# Fitting a nanobody to an acidic, partly oily face of a glutaredoxin

This site sets exposed hydrophobic side chains among aspartates and glutamates, so a binder has to cover oily surface without stranding the nearby charges away from water. The target is a glutaredoxin family protein from Staphylococcaceae. All structures and binding outcomes here are a model's in silico predictions about the interface, not measurements.

Target sequence: MRLKLLMRNNCKLCDDAMIQLKLALDGFEDVGYESINIDFDDTLQEKYMLRIPVIMHQDKVIQEGIIDFFTIHEYIDGYFTHLGE

Starting nanobody: EVQLVESGGGVVQPGGSLRLSCAASGFTSSIYMDYWYRQAAGIERELIASIFSSGRIRYVKSVKGRFTISRDNSENTMYLQMNSLRAEDTGLYYCAKGTFEPLGSGRRGRFTGMYWGQGTLVTVSS

This is the structural model for those sequences.
């Protein structure tokens, strides 16, 4: 499972979102994330510049703007619960 | 001020058991996560178990089925029961408490801080 954090440099909400995301992933052994700086992709910047930070999985937005630990943590936990069904 | 104090570490033979305690004081947040981490020599500290303020519990694979986290709310104390101990379980065991700011109603909360104990040593050797 690999999450995406859409972000930009010098973004206070993005810095906080990374803290939330890293903590939410802690303890899940098969979960990672990547940061995507939207300022290096004109399409991403146009679509997301007013919405960052954005947490995505498989092109689905999980949460945007103010990111909270529990939303991300429950999404990850729910994903693995459905796989073990 | 928030203080966490671990106790219960010691020397035990493989297959043995220990019960760790983490006494918390000065804590005022209603939304929090209690954690146990451990650190072996030369390795980064790793999360091994957690319990949310609502009671939801998680373990990493290496301890699942052998370790049990629990909490006594009347004593503000968290426990880690460690059974079937192995040499690889040797290390410093830390309790930690993560605090969260509620975001509206429901189950949303933003992480605001982490508080750490000083650690208790567990040595598993024959």
């Amino acid at each position: 499972m690999r999450l995406k954090l859409l972000m930009r440099n010098n973004c206070k909400l993005c810095d906080d979102a990374m803290i939330q995301l890293k903590l939410a992933l802690d303890g899940f052994e098969d979960v990672g994330y990547e940061s995507i700086n939207i300022d290096f992709d004109d399409t991403l910047q146009e679509k997301y510049m007013l919405r960052i930070p954005v947490i995505m999985h498989q092109d689905k937005v999980i949460q945007e703007g103010i990111i909270d630990f529990f939303t991300i943590h429950e999404y990850i936990d729910g994903y693995f619960t459905h796989l073990g069904e | 001020e928030v203080q966490l104090v671990e106790s219960g570490g010691g020397v035990v033979q493989p297959g043995g058991s220990l019960r760790l305690s983490c006494a918390a004081s000065g804590f005022t947040s209603s939304i929090y996560m209690d954690y146990w981490y451990r650190q072996a020599a030369g390795i980064e500290r790793e999360l091994i178990a957690s319990i949310f303020s609502s009671g939801r519990i998680r373990y990493v694979k290496s301890v699942k089925g052998r370790f049990t986290i629990s909490r006594d709310n009347s004593e503000n104390t968290m426990y880690l029961q460690m059974n079937s101990l192995r040499a690889e379980d040797t290390g410093l065991y830390y309790c930690a408490k993560g605090t969260f700011e509620p975001l509206g109603s429901g189950r949303r909360g933003r992480f605001t801080g982490m508080y750490w104990g000083q650690g208790t040593l567990v040595t598993v050797s024959s």

Numbering is sequential along each chain and follows no antibody scheme. At the start, the binder's CDR3 loop lies against target Ile19, Leu23, Phe69 and Phe70, while its arginines pair with target Asp16, Asp68 and Glu74. Framework residues meet the target loop around Asp26. Each variant is made from, and compared with, the current lead, initially the starting nanobody.

## 1. S30D+G106P+G109L

Binder Ser30 and Gly106 have no stable contacts, while the Gly109 backbone hydrogen-bonds to target Asp68 and Phe69. Predicted binding is much stronger, and this variant becomes the current lead.

Leu109 keeps those bonds and adds both a backbone bond and packing with target Phe70, which binder Ile31 and Phe100 relinquish. Pro106 grazes the same ring, Asp30 stays free, and binder Arg108 gains a hydrogen bond to the target Ile66 backbone. Covering Phe70 and stiffening a glycine-rich loop may both help, though no change is isolated.

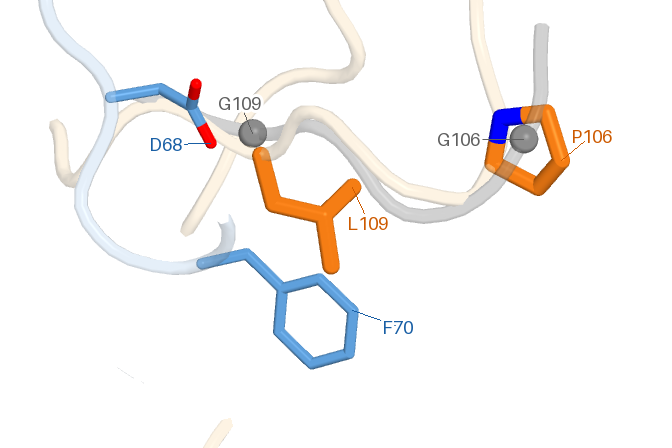
G109L and G106P beside target Asp68 and Phe70, with old side chains gray, new ones orange and target residues blue. Here and below, any dashes link polar atoms that lie close in one sampled model; the text follows the consensus of the predictions, so the two can differ.

## 2. D30S+R107S+M114I

In the current lead, Asp30 has no steady partner, Arg107 rests on target Phe70, and Met114 brushes target Leu23. The combination is predicted to diminish binding and is dropped.

Ser107 only skims target Asp68, Phe70 and Thr71, and Ile114 makes no lasting contact. Thinner packing could contribute, but the three effects cannot be separated here.

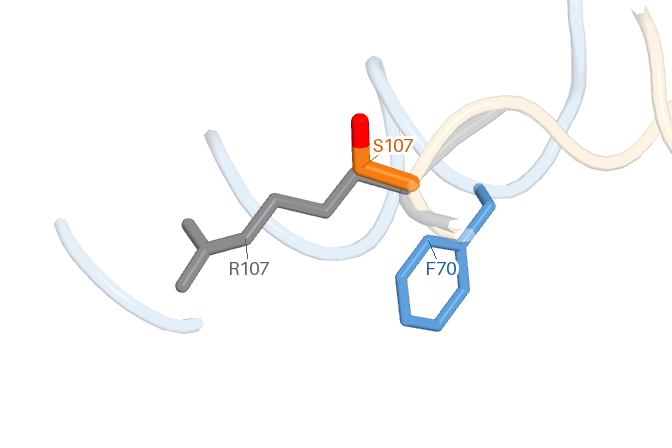
R107S beside target Phe70.

## 3. G98A

Binder Gly98, at the base of CDR3, has no sustained contact with the target. With alanine, predicted affinity is far lower.

No reliable bound arrangement emerges, and direct contacts do not explain why. The loop may need glycine's small size or unusual backbone angles.

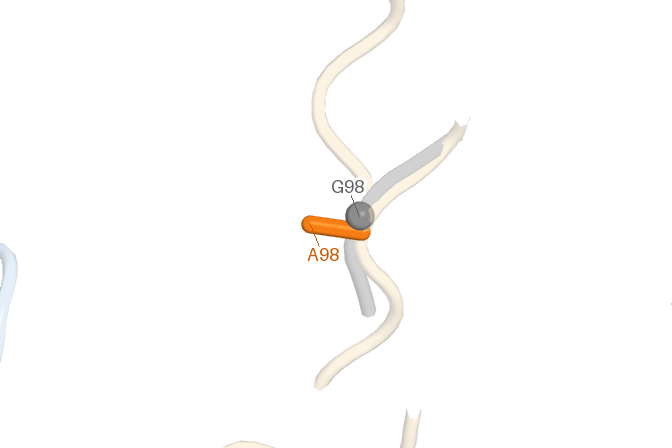
G98A, overlaid on the current lead's pose, with no target residue near enough to draw.

## 4. R108L+R110L+M114V

Binder Arg108 forms a salt bridge with target Asp68 and bonds to the Ile66 backbone. Arg110 pairs with target Asp16, and Met114 grazes target Leu23. These changes are predicted to be severely damaging.

The binder's placement becomes uncertain. Leucine cannot replace either salt bridge, a plausible cost on an acidic surface, although M114V may share the blame.

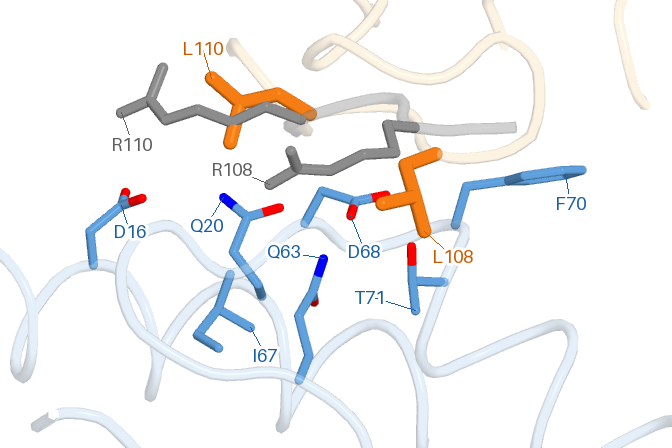
R108L and R110L, overlaid on the current lead's pose, near target Asp16, Gln20, Asp68 and Phe70.

## 5. S29F

Ser29 sits in the binder's CDR1 without a steady target partner. Predicted binding is much weaker with phenylalanine.

The complex is poorly defined, and no lost serine contact accounts for this. A bulky ring might disturb the shape of CDR1.

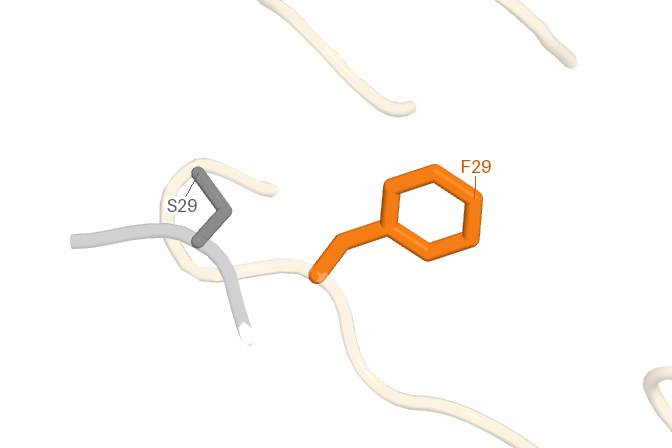
S29F, with no target residue close enough to show.

## 6. F111N

Binder Phe111 lies against target Ile19 and Leu23, and its backbone hydrogen-bonds to Gln20. Asparagine is predicted to diminish binding sharply.

The model finds no convincing fit. A small polar amide is probably poor cover for this hydrophobic side of the target helix.

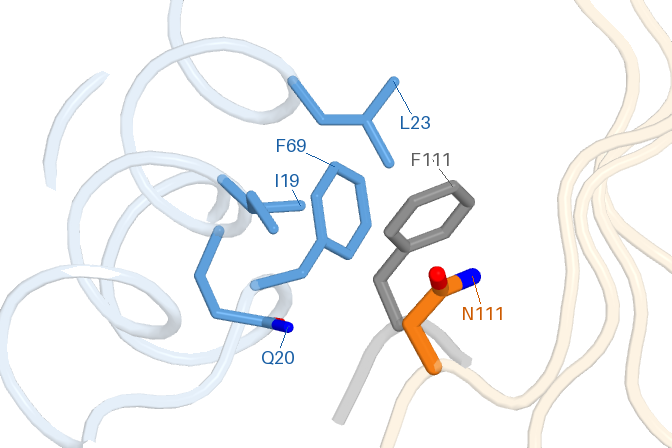
F111N, overlaid on the current lead's pose, with target Ile19, Gln20, Leu23 and Phe69.

## 7. F100Y

Phe100 in CDR3 nestles against target Leu23 and Phe69. Predicted affinity is far lower with tyrosine.

New contacts cannot be assigned with confidence. Only a hydroxyl is added, which suggests that this oily spot lacks either room or a hydrogen-bond partner for it.

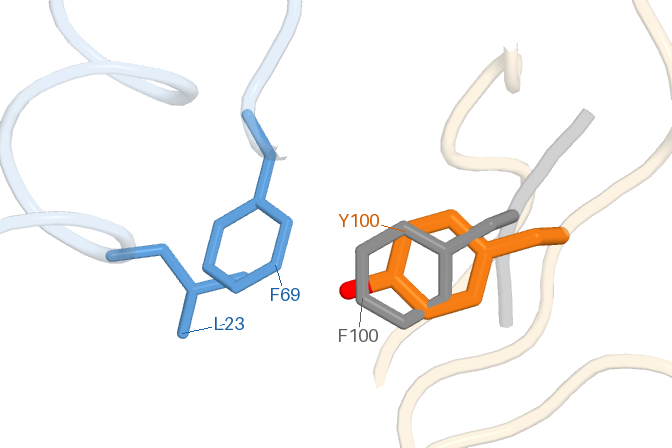
F100Y, overlaid on the current lead's pose, with target Leu23 and Phe69.

## 8. I57P+R107S+L109Y

Ile57 in CDR2 has no stable target contact. Binder Arg107 and Leu109 both lean on target Phe70, with the Leu109 backbone bonded to target Asp68 through Phe70. Together, the changes make predicted binding much weaker.

The binding geometry is unresolved. Proline could distort the CDR2 strand, or tyrosine could crowd the backbone pairing.

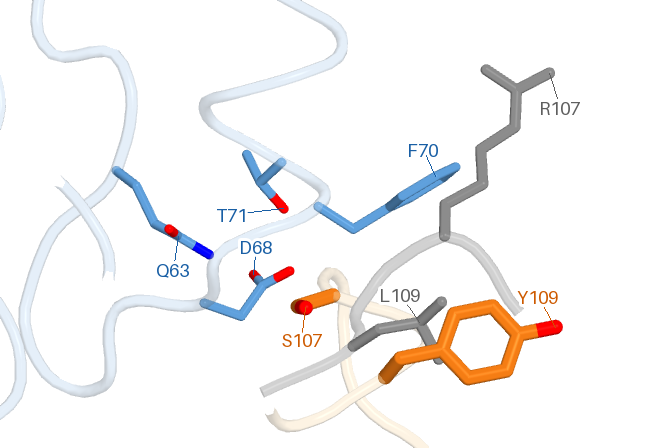
L109Y and R107S, overlaid on the current lead's pose, near target Gln63, Asp68, Phe70 and Thr71.

## 9. R107S

Binder Arg107, which rests on target Phe70, now changes alone. Serine is predicted to be tolerated, with no clear gain, so the current lead keeps arginine.

Ser107 lightly touches target Asp68, Phe70 and Thr71. The arginine's packing seems dispensable, so the losses in variants 2 and 8 probably arise from their other changes or from the combinations.

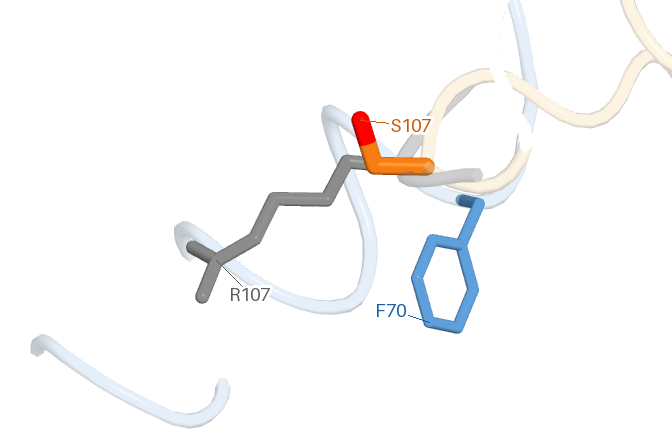
R107S next to target Phe70.

## 10. R107K+R110E+F111E

Binder Arg107 contacts target Phe70, Arg110 pairs with target Asp16, and Phe111 covers target Ile19 and Leu23. Predicted affinity is much lower for this variant.

No dependable complex results. Glu110 would probably repel target Asp16, and Glu111 would put charge against hydrophobic surface. Either might suffice.

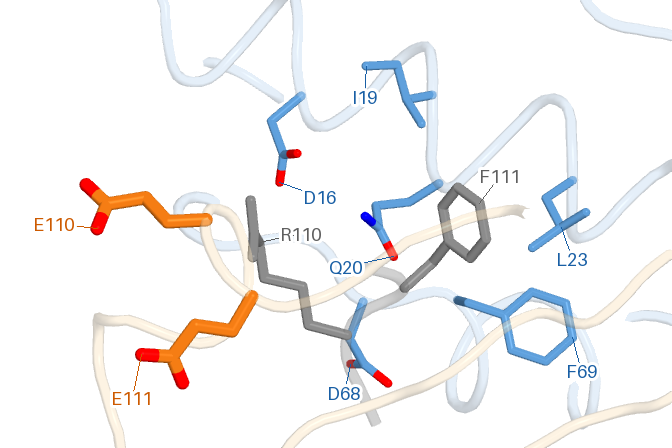
F111E and R110E, overlaid on the current lead's pose, near target Asp16, Ile19, Gln20 and Leu23.

## 11. R58Y+R108F+R110P

Arg58 in CDR2 hydrogen-bonds to the target backbone at Asp26 and Gly27 and lies against Phe28. Binder Arg108 and Arg110 pair with target Asp68 and Asp16, respectively. Replacing all three is predicted to be highly damaging.

The model cannot settle on a placement. Lost charge pairing and hydrogen bonds are likely causes, and proline may also bend CDR3.

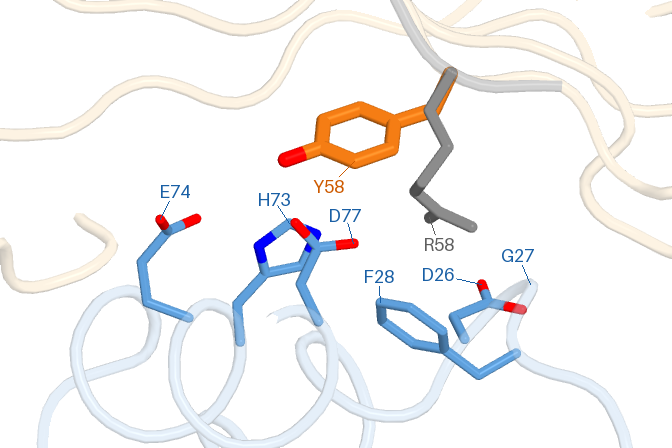
R58Y, overlaid on the current lead's pose, near target Asp26, Gly27, Phe28 and Asp77.

## 12. L109M

Binder Leu109 covers target Phe70 and bonds through its backbone to Asp68, Phe69 and Phe70. Predicted binding is weaker with methionine, so leucine stays.

Met109 retains all these contacts, although binder Tyr37 no longer presses against target Asp26. The contacts explain little, but branched leucine may fit the ring more snugly than flexible methionine.

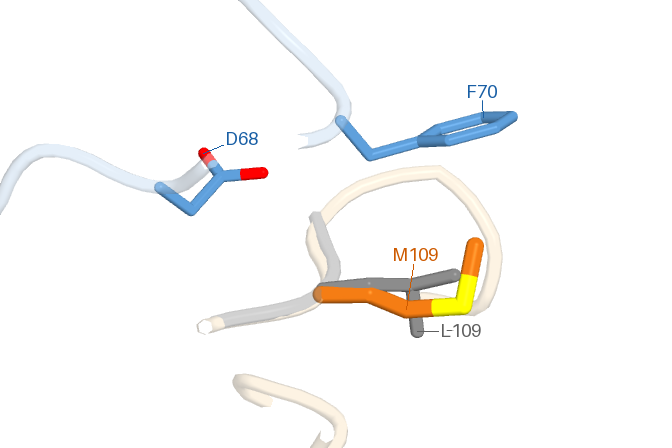
L109M beside target Asp68 and Phe70.

## 13. G113K

Gly113, late in CDR3, has no steady target contact. Lysine is predicted to boost binding, and this variant becomes the current lead.

Lys113 finds no lasting partner either, so any benefit is presumably indirect, through attraction to the acidic target or a less flexible loop. Binder Tyr37 again loses its packing against target Asp26, making that loss a poor explanation for variant 12.

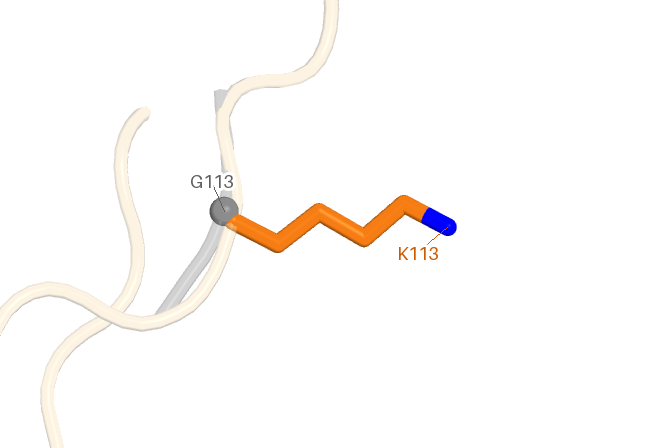
G113K, with no target residue within drawing range.

## 14. Y35F+L109Y+F111M

Binder Tyr35 grazes target Leu23, Leu109 lies along target Asp68 through Phe70, and Phe111 covers target Ile19 and Leu23. Against the new lead, predicted affinity is far lower.

The interface is too uncertain to read. Reshaping two central hydrophobic side chains probably spoils the fit. L109Y also appears in variant 8, but neither variant isolates it.

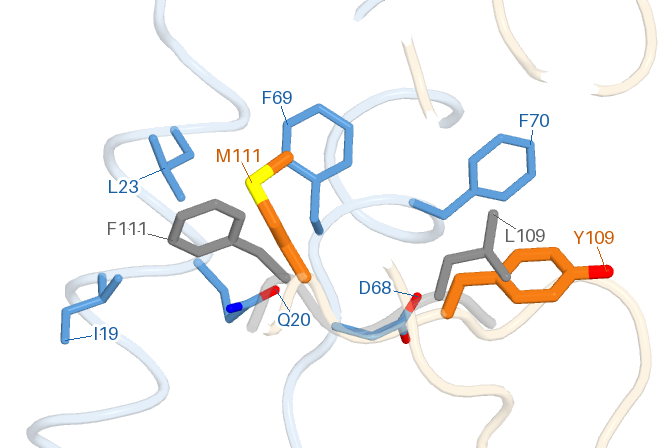
L109Y and F111M near target Ile19, Leu23, Asp68, Phe69 and Phe70.

## 15. Y35V

Binder Tyr35 makes only glancing contact with target Leu23. Valine leaves predicted binding about the same and is not carried forward.

Val35 has no steady contact, but binder Met33, Tyr37 and Phe52 gain packing against target Leu23, Asp26 and Phe69, respectively. These neighbours may compensate for the missing ring.

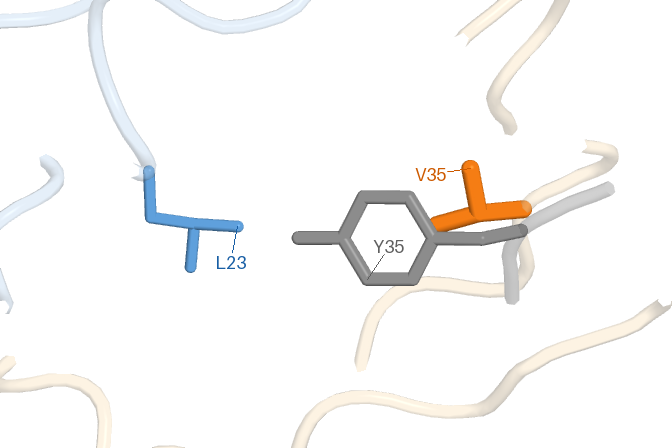
Y35V beside target Leu23.

## 16. F111H

Binder Phe111 spans target Ile19 and Leu23, with its backbone bonded to Gln20. Histidine is predicted to be very damaging.

No trustworthy bound structure emerges. Together with F111N, this suggests that the position needs phenylalanine's size and hydrophobicity, which a smaller, polar ring cannot supply.

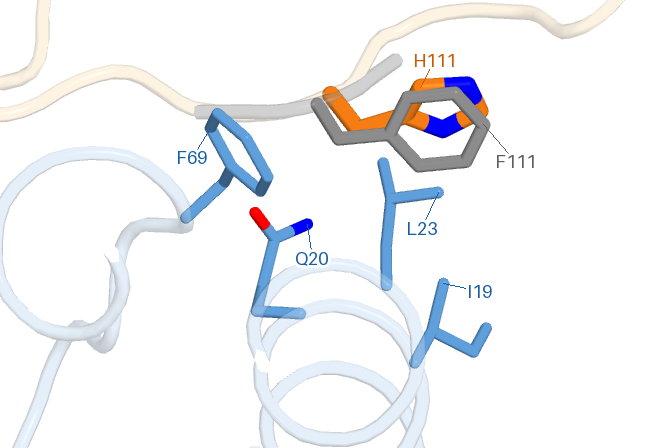
F111H, overlaid on the current lead's pose, with target Ile19, Gln20, Leu23 and Phe69.

## 17. R108K

Binder Arg108 lies against target Asp68, forms a salt bridge with it and bonds to the Ile66 backbone. Predicted affinity is essentially unchanged with lysine, and the current lead stands.

Lys108 keeps the packing but neither polar bond, while binder Lys61 gains a salt bridge to target Asp30. A long, positive side chain may be enough here without arginine's exact geometry.

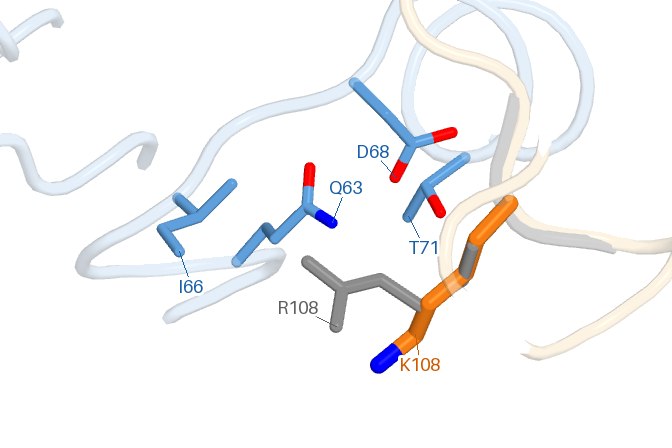
R108K near target Gln63, Ile66, Asp68 and Thr71.

## 18. Y35N+R110L+F111M

Binder Tyr35 brushes target Leu23, Arg110 pairs with target Asp16, and Phe111 sits on target Ile19 and Leu23. The combination is predicted to diminish binding greatly.

Asn35 has no steady partner, and Leu110 trades the salt bridge for packing against target Gln20 and Asp68. Met111 keeps the backbone bond to target Gln20 and touches Leu23 and Phe69, but loses Ile19. Binder Phe100 also leaves target Leu23. New packing by binder Phe52 apparently cannot offset these losses, though no single change can be blamed.

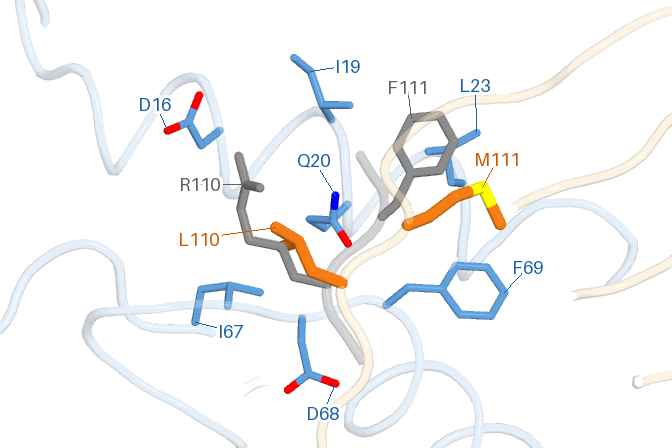
F111M and R110L near target Asp16, Ile19, Gln20, Leu23, Asp68 and Phe69.

## The resulting design

The best design overall is variant 13, which carries S30D+G106P+G109L+G113K. Its predicted binding is much stronger than that of the starting nanobody, and its interface is modelled with confidence.

Final sequence: EVQLVESGGGVVQPGGSLRLSCAASGFTSDIYMDYWYRQAAGIERELIASIFSSGRIRYVKSVKGRFTISRDNSENTMYLQMNSLRAEDTGLYYCAKGTFEPLGSPRRLRFTKMYWGQGTLVTVSS

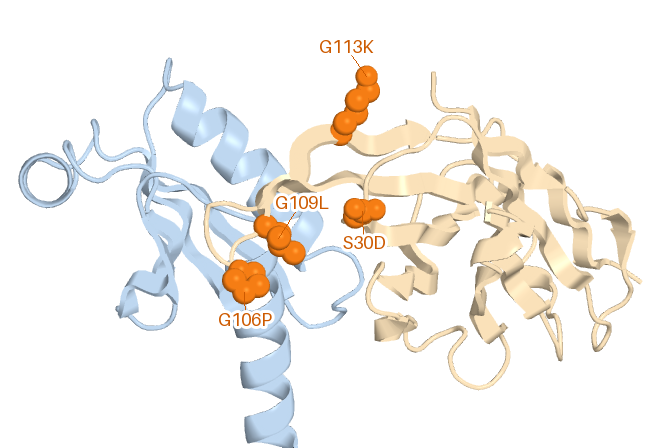
The final complex, with the target pale blue, the binder pale orange and side chains that differ from the start as orange spheres.

## What this target asks of a binder

The predictions favor a closely fitted hydrophobic centre in CDR3. Binder Phe100 covers target Leu23 and Phe69, Phe111 covers target Ile19 and Leu23, and Leu109 lies on target Phe70 while pairing with the target backbone. Single changes support all three choices, and even tyrosine at 100 or methionine at 109 lowers predicted affinity.

Around this centre, the predictions favor positive charge. Binder Arg108, Arg110, Arg56 and Lys61 pair with target Asp68, Asp16, Glu74 and Glu29, respectively. Lysine serves about equally at 108 and helps at 113 without a steady contact. The case for Arg110 rests on combined changes, while Arg56 and Lys61 are untested. Binder Tyr37, Leu47, Arg58 and Val60 complete the interface along target Asp26 through Phe28.

Binder positions 35 and 107 can accept smaller side chains. The predictions argue against adding polarity at 100 or 111, removing several interface arginines together, or assuming that a residue without contacts is free to change, as G98A and S29F illustrate.